Antibody Fv design against a DNA-binding protein

The target is a DNA-binding protein, with this sequence: MEGNLPPIDLLNAPPVMPWRQFADWIRMNDEHDVVWGWIRNGYIPSHKVGKYVMVNVALLVKQLMEKEWDS

The starting Fv, numbered sequentially along VH and along VL: VH: QVQLVESGPEMRKPGESLKISCKTSGYISKYLRIAWVRQLPGKGLQWMGIIQLSNGKARYHPSVQGHVTMSTDSSLTTAYLQWSSLKASDTGIYYCAREASGDRPNHILDSWGQGTLVTVSS VL: DIQLTQSPDSLAVSLGERATINCKSSQSLYVPNLNDNILAWYQHKSGQPPKLLFFWASERGSGVSDRFSGSGSGTDFTLTIDNLQAEDVALYYCQHEFNGIVNFGQGTKLEIK

The two are predicted to dock like this:
């Protein structure tokens, strides 16, 4: 059951985020294993930068805006 | 640096209950997860599961699902591992370990408690 | 489910020599979008807790001697200890994660010959 959640501010999001911070940002901090699964399977744009895993938020936002028009 | 201090050695008989603890100190992020890893006699390391301290949400290895319960205290700084009915086959050393924080891969364990010896015998 | 098989189960190596421990996975641990492998190595000395040696197969953990190295890709990974010291006597484990479940290899016991 969905509750009332504050809106995610996609226009002011950093262009990249550490993956655990990204999980928290999208309200999935209780589901880090799920978000990790998305990254491992390539479902969301992500990159290894040195030893760190970053989500490409800029690309994700662009992709999401394009999909929402089609639905 | 996060420090992990486990409760002392325990001796029990089969069928008895037991709760062991892992107290964290130092910097504690809201994402902190504590894994339980055991070593049974003559066996290697076995990951039992992991718990997020901030919300008490746990994930169990299928081999121990239903046999143990993981929990946290009200201050959200202590992880617990608990049996309602011990078996002799539970004899072993039980470690808690911190999941690495930040941008590192999931489930990397970069800091460990000293271990709790649990002995279950008649 | 991904199985990790280490070889050998035990080995004895002379002081100052090179020890080589292998870990083979039943499926590739390479993640194309990250261009790396999700595998870790741990050292477990008698009477001490385990210690992280490597993650990303080859990325050194904190406080790990440069005599240790990790290598490999896909299904085959190697832990190498150069110039073996007495303090390196331990059990060594590889580790992976799949769908939120962690498994270790069976372990490799390293002794001084």

All structures and binding effects here are model predictions, not experimental findings.

The first candidate swaps VH aspartate 103 to isoleucine, VL valine 31 to phenylalanine and VL leucine 34 to methionine. VH Asp103 packs against target Pro18 and Tyr52, VL Val31 against target Arg40, and VL Leu34 against target Ile39, Ser46, His47 and Val53. Once these swaps are in place, the Fv is predicted to bind far more loosely. No reliable pose emerges, so the cause cannot be traced, and the starting design remains the running best.

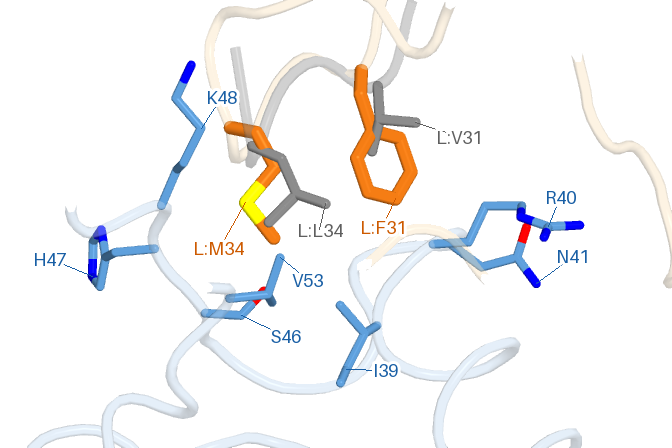
VL leucine 34 to methionine and valine 31 to phenylalanine near target Ile39, Arg40 and His47, with old side chains gray, new ones orange and target residues blue. In every panel, a dashed line is a polar contact in that particular model; the text goes by what most predictions agree on, which may be fewer bonds.

Next is VH tyrosine 31 to arginine. The tyrosine hydrogen-bonds to target Asp24 and lies against it and His32. This variant's predicted binding is on par with that of the running best. The arginine forms a salt bridge with target Asp24 and touches Arg20 and His32. Trading one polar contact for another apparently gains little, and the tyrosine stays.

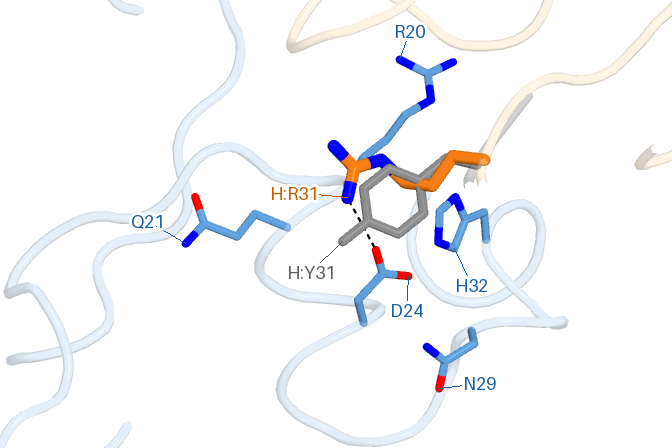
VH tyrosine 31 to arginine, with target Arg20, Asp24 and His32.

Another candidate swaps VH glycine 102 to tyrosine, where the backbone hydrogen-bonds to target Arg20. The modeled complex suggests essentially no change in binding. The ring rests on target Pro18 and Arg20, but the backbone bonds from VH positions 102 and 104 to that arginine disappear. Gain and loss may cancel, and the swap is dropped.

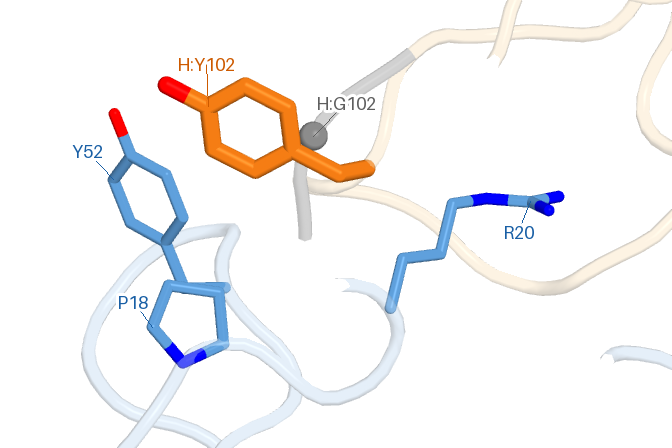
VH glycine 102 to tyrosine, with target Pro18, Arg20 and Tyr52.

VL leucine 34 to glutamate comes with VL isoleucine 38 to tryptophan. The leucine sits among target Ile39, Ser46, His47 and Val53, and the isoleucine touches target Trp36 and Arg40. In this variant, the predicted hold on the target is weaker. The glutamate hydrogen-bonds to target Ser46 and the backbone of His47 and Lys48 but leaves Ile39 and Val53, while the tryptophan keeps only Trp36. Neighboring VL Asn33 changes hydrogen-bond partners. Lost hydrophobic packing is a plausible cost, though the swaps cannot be separated, and neither is kept.

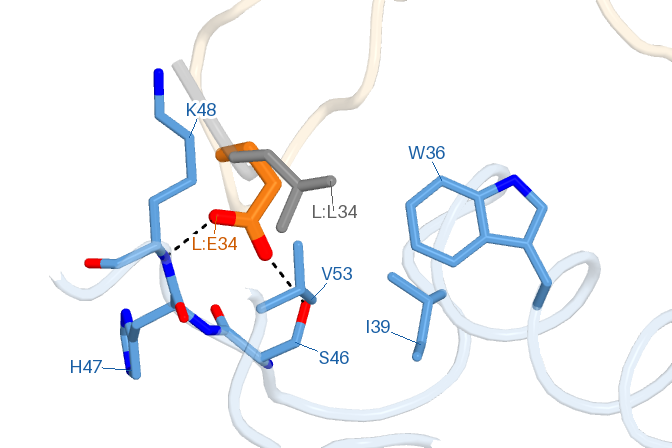
VL leucine 34 to glutamate, with target Ile39, Ser46, His47, Lys48 and Val53.

The next candidate combines VH tyrosine 31 to serine, VH arginine 59 to tyrosine and VL phenylalanine 55 to serine. The old residues respectively contact target Asp24 and His32, form a salt bridge with Asp33, and pack on Lys51. Carrying these swaps, the Fv forms a predicted interaction that roughly matches that of the running best. The new VH residues only graze the target, and VL Ser55 has no lasting contact. The original contacts seem dispensable, but nothing is gained and the running best stands.

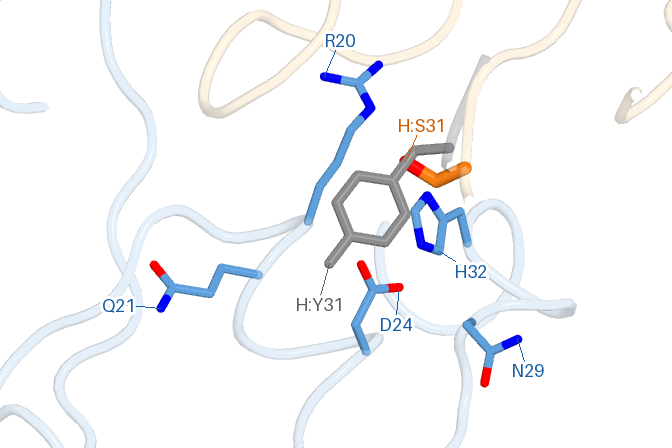
VH tyrosine 31 to serine, with target Asp24 and His32.

VH alanine 100 to leucine alters a residue whose backbone hydrogen-bonds to target Arg20. Once it is made, the Fv is expected to bind about as before. The leucine finds no steady partner, and target Arg20 loses its bonds to the backbone of VH positions 100, 102 and 104 while gaining contact with VH Asp103. The loop seems to settle into an equivalent arrangement, and the alanine is retained.

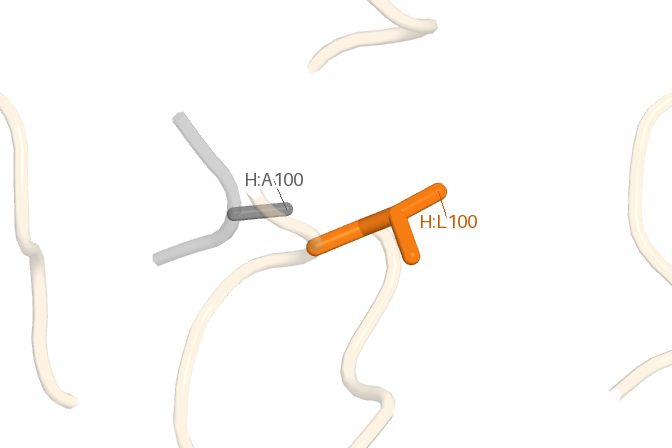
VH alanine 100 to leucine, with no target residue close enough to be drawn.

VH glutamine 52 to lysine, VL leucine 34 to glutamate and VL glutamate 59 to tryptophan are tried together. The glutamine hydrogen-bonds to the backbone of target Asn29, the leucine packs around target Ile39 and Val53, and the glutamate touches target Lys51. Predicted binding for this variant is far weaker than that of the running best. With no dependable pose, there are no contacts to explain it. VL Glu34 has now featured in two setbacks, though never alone, and all three swaps are discarded.

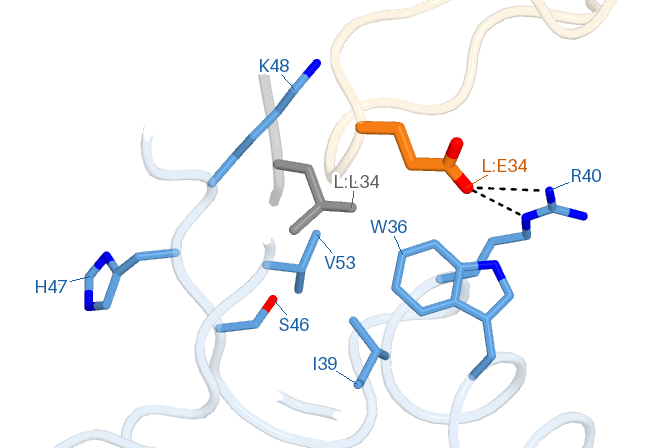
VL leucine 34 to glutamate, with target Trp36, Ile39, His47 and Val53.

VH tyrosine 31 to threonine again replaces the ring that meets target Asp24 and His32. The model suggests that binding stays about the same. The threonine touches target Asn29 and His32 instead, so the hydrogen bond to Asp24 looks optional. The running best is unchanged.

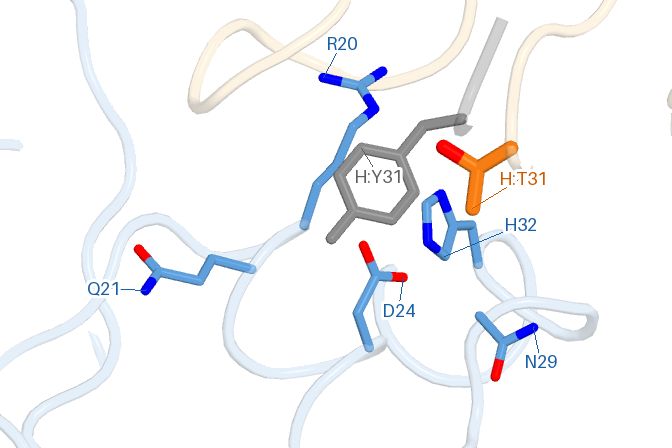
VH tyrosine 31 to threonine, with target Asp24, Asn29 and His32.

VH asparagine 106 to proline changes a residue that packs against target Trp19 and Trp36 and hydrogen-bonds to Asp33. In this variant, the computed hold on the target is stronger. Proline keeps both tryptophan contacts and gives up the hydrogen bond, and other bonds to target Arg20, Asp24 and Asp30 also lapse. Its nonpolar ring probably suits the aromatic surface and may stiffen CDR-H3. This candidate becomes the running best.

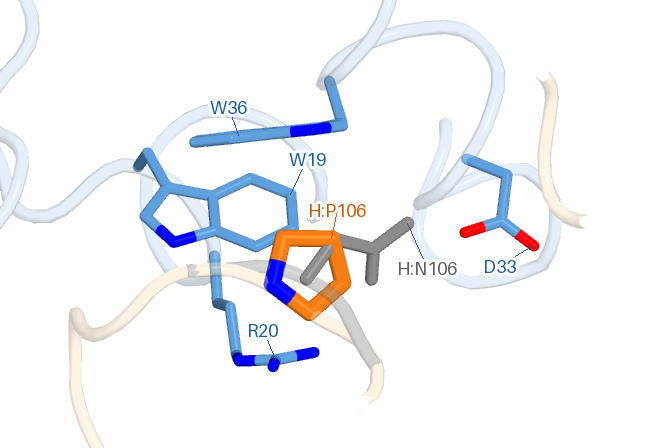
VH asparagine 106 to proline, with target Trp19, Asp33 and Trp36.

On that background, VH leucine 32 to serine joins VH aspartate 103 to alanine. The leucine has no steady target contact, while the aspartate packs against target Pro18 and Tyr52 and pairs backbone to backbone with Val53. Carrying both, the Fv forms a predicted interaction stronger than that of the running best. The serine stays off the target, the alanine preserves the aspartate's contacts, and backbone-mediated hydrogen bonds appear at target Arg20, Asn29 and Asp30. Removing a charge from a snug site may help, but neither swap is isolated. Both are carried forward.

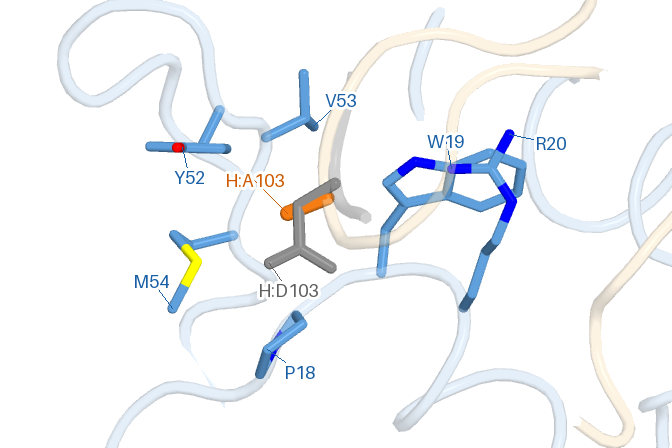
VH aspartate 103 to alanine, with target Pro18, Tyr52 and Val53.

The next candidate pairs VL aspartate 36 to phenylalanine with VL glycine 100 to threonine. The aspartate forms a salt bridge with target Lys48, and the glycine only brushes target Asp33. Once both are introduced, the Fv is predicted to bind more loosely. The phenylalanine lies against target Trp36 and Lys48 and the threonine against Asp33, while VH hydrogen bonds to Asn29 are lost. The added packing may not repay the missing salt bridge, though either swap could be responsible. Neither is kept.

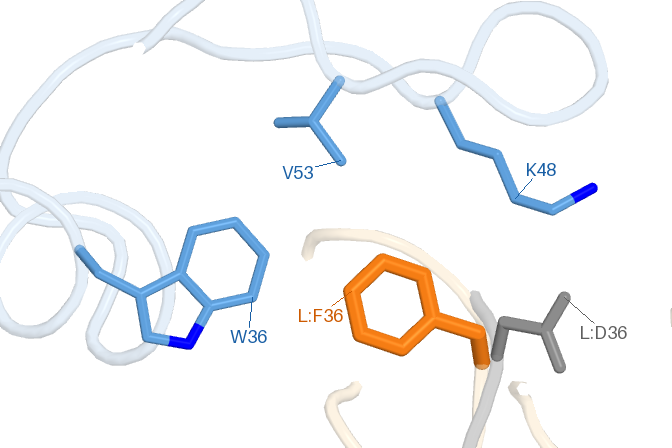
VL aspartate 36 to phenylalanine, with target Trp36, Lys48 and Val53.

VL isoleucine 38 to leucine varies a side chain that now touches only target Trp36. This variant's computed binding is level with that of the running best. Leucine makes the same contact, as might be expected from a similar size and chemistry, and the isoleucine stays.

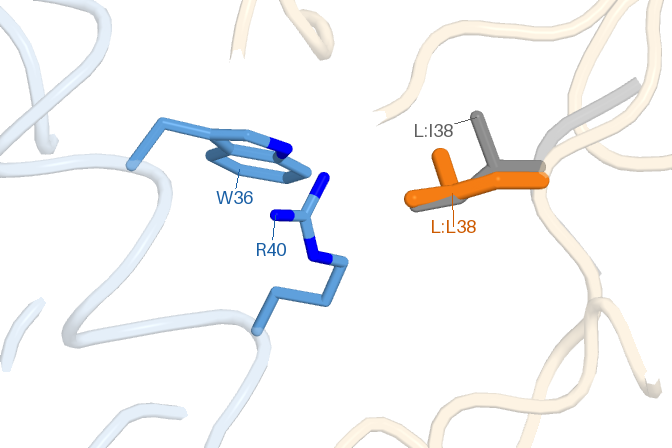
VL isoleucine 38 to leucine, with target Trp36 and Arg40.

VL leucine 34 to valine is combined with VL isoleucine 38 to threonine. The leucine currently packs against target Ile39, His47 and Lys48, and the isoleucine against Trp36. The modeled complex suggests that the pair loosens binding greatly. The valine touches target His47, Lys48 and Val53 but not Ile39, and the threonine leaves Trp36 and hydrogen-bonds to Arg40. Uncovering these hydrophobic target residues is a likely cost, and both swaps are rejected.

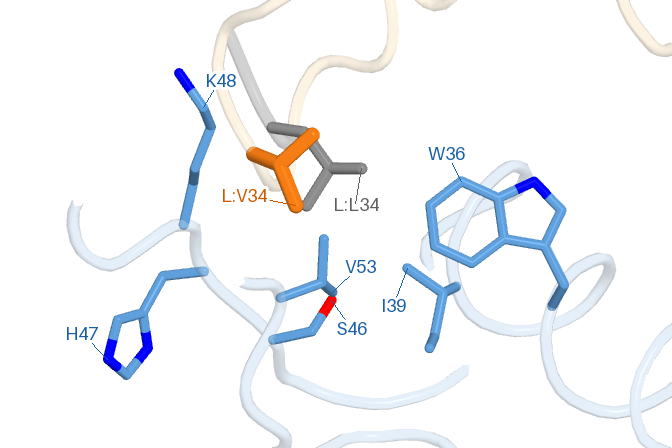
VL leucine 34 to valine, with target Ile39, His47, Lys48 and Val53.

VH lysine 30 to glutamate comes with VH tyrosine 31 to aspartate. The lysine forms a salt bridge with target Asp24 and a backbone hydrogen bond with Asn29, while the tyrosine spans target Arg20, Gln21, Asp24, Asn29 and His32. In this variant, the predicted hold is about the same. The glutamate disengages, and the aspartate touches target His32 while sitting near the like charge of Asp24. Tolerance of even this suggests that these positions contribute little. The running best stands.

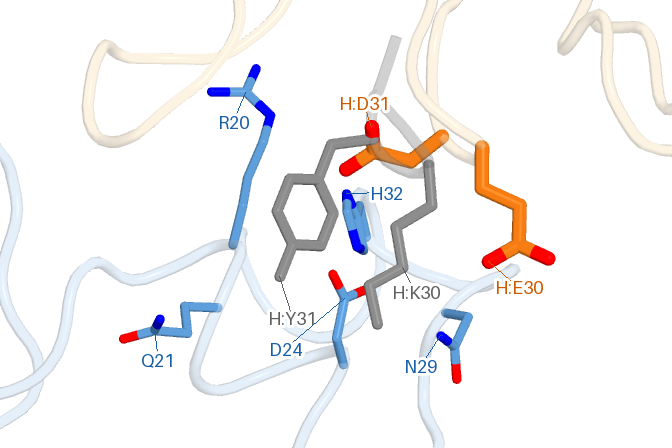
VH lysine 30 to glutamate and tyrosine 31 to aspartate, with target Asp24, Asn29 and His32.

VH alanine 103 to leucine enlarges the residue that meets target Pro18, Tyr52 and the backbone of Val53. Carrying it, the Fv forms a predicted interaction far weaker than that of the running best. The leucine keeps the same partners, so its contacts do not explain the drop. Crowding is a reasonable inference, consistent with the earlier candidate that had isoleucine here. The alanine stays.

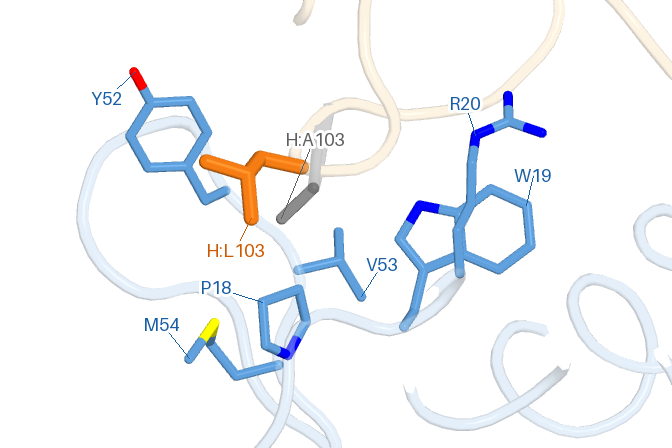
VH alanine 103 to leucine, with target Pro18, Tyr52 and Val53.

Another candidate combines VH lysine 57 to valine, VH arginine 104 to leucine and VL proline 32 to serine. The lysine forms a salt bridge with target Glu31 and hydrogen-bonds to the backbone of Asp30. The arginine touches target Tyr52 and bonds through its backbone to Trp19 and Arg20, and the proline has no steady contact. Once these swaps are made, the Fv is predicted to bind more tightly. The valine only skims target Asp30 and the serine stays clear. VH Leu104 keeps the arginine's contacts and adds target Lys51, while VL Leu34 gains target Trp36. Removing a positive charge near that lysine may help, but the credit belongs to the set, and all three are kept.

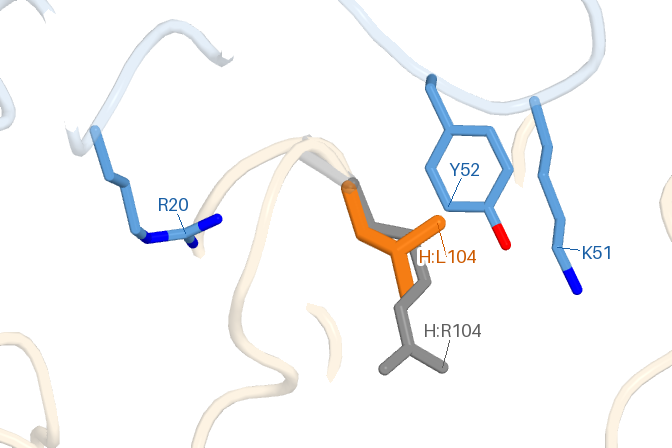
VH arginine 104 to leucine, with target Arg20, Lys51 and Tyr52.

This candidate is the best overall, with a confidently modeled interface and far stronger predicted binding than the start. It carries VH Ser32, Val57, Ala103, Leu104 and Pro106, plus VL Ser32.

Its sequence is: VH: QVQLVESGPEMRKPGESLKISCKTSGYISKYSRIAWVRQLPGKGLQWMGIIQLSNGVARYHPSVQGHVTMSTDSSLTTAYLQWSSLKASDTGIYYCAREASGALPPHILDSWGQGTLVTVSS VL: DIQLTQSPDSLAVSLGERATINCKSSQSLYVSNLNDNILAWYQHKSGQPPKLLFFWASERGSGVSDRFSGSGSGTDFTLTIDNLQAEDVALYYCQHEFNGIVNFGQGTKLEIK

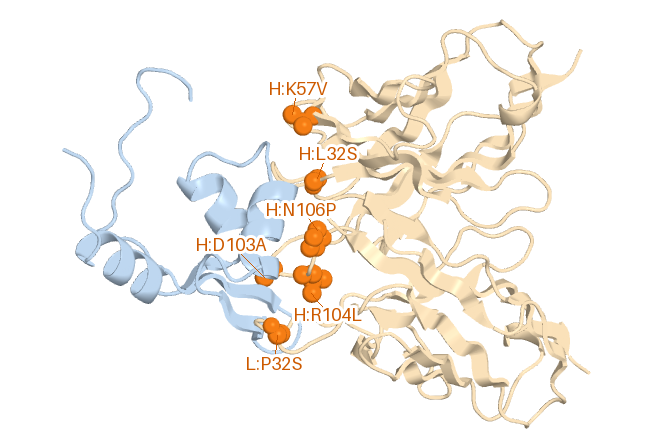
The whole final complex, with the target pale blue, the Fv pale orange and side chains that differ from the start as orange spheres.

The predictions favor an interface built around a largely nonpolar CDR-H3. They support proline at VH 106 against target Trp19 and Trp36, the only gain from a lone swap, and a small residue at VH 103 beside target Pro18 and Tyr52. Leucine at VH 104 suits target Lys51 and Tyr52, though that evidence comes from a combination. On VL, they favor leucine at 34 and isoleucine or leucine at 38, covering target Ile39 and Trp36, and more tentatively aspartate at 36 opposite target Lys48.

Salt bridges from VH Arg33 to target Asp33, VH Glu99 to target Arg20 and VL Glu97 to target Arg40 are present in the final model, as is VL Trp56 packing on target Lys48, Lys51 and Val53, but none of these positions was varied. VH 30, 31 and 59 and VL 55 appear tolerant, with no gain from the swaps tried. The predictions argue against a bulky side chain at VH 103, and against trading the hydrophobic packing of VL 34 and 38 for polar contacts.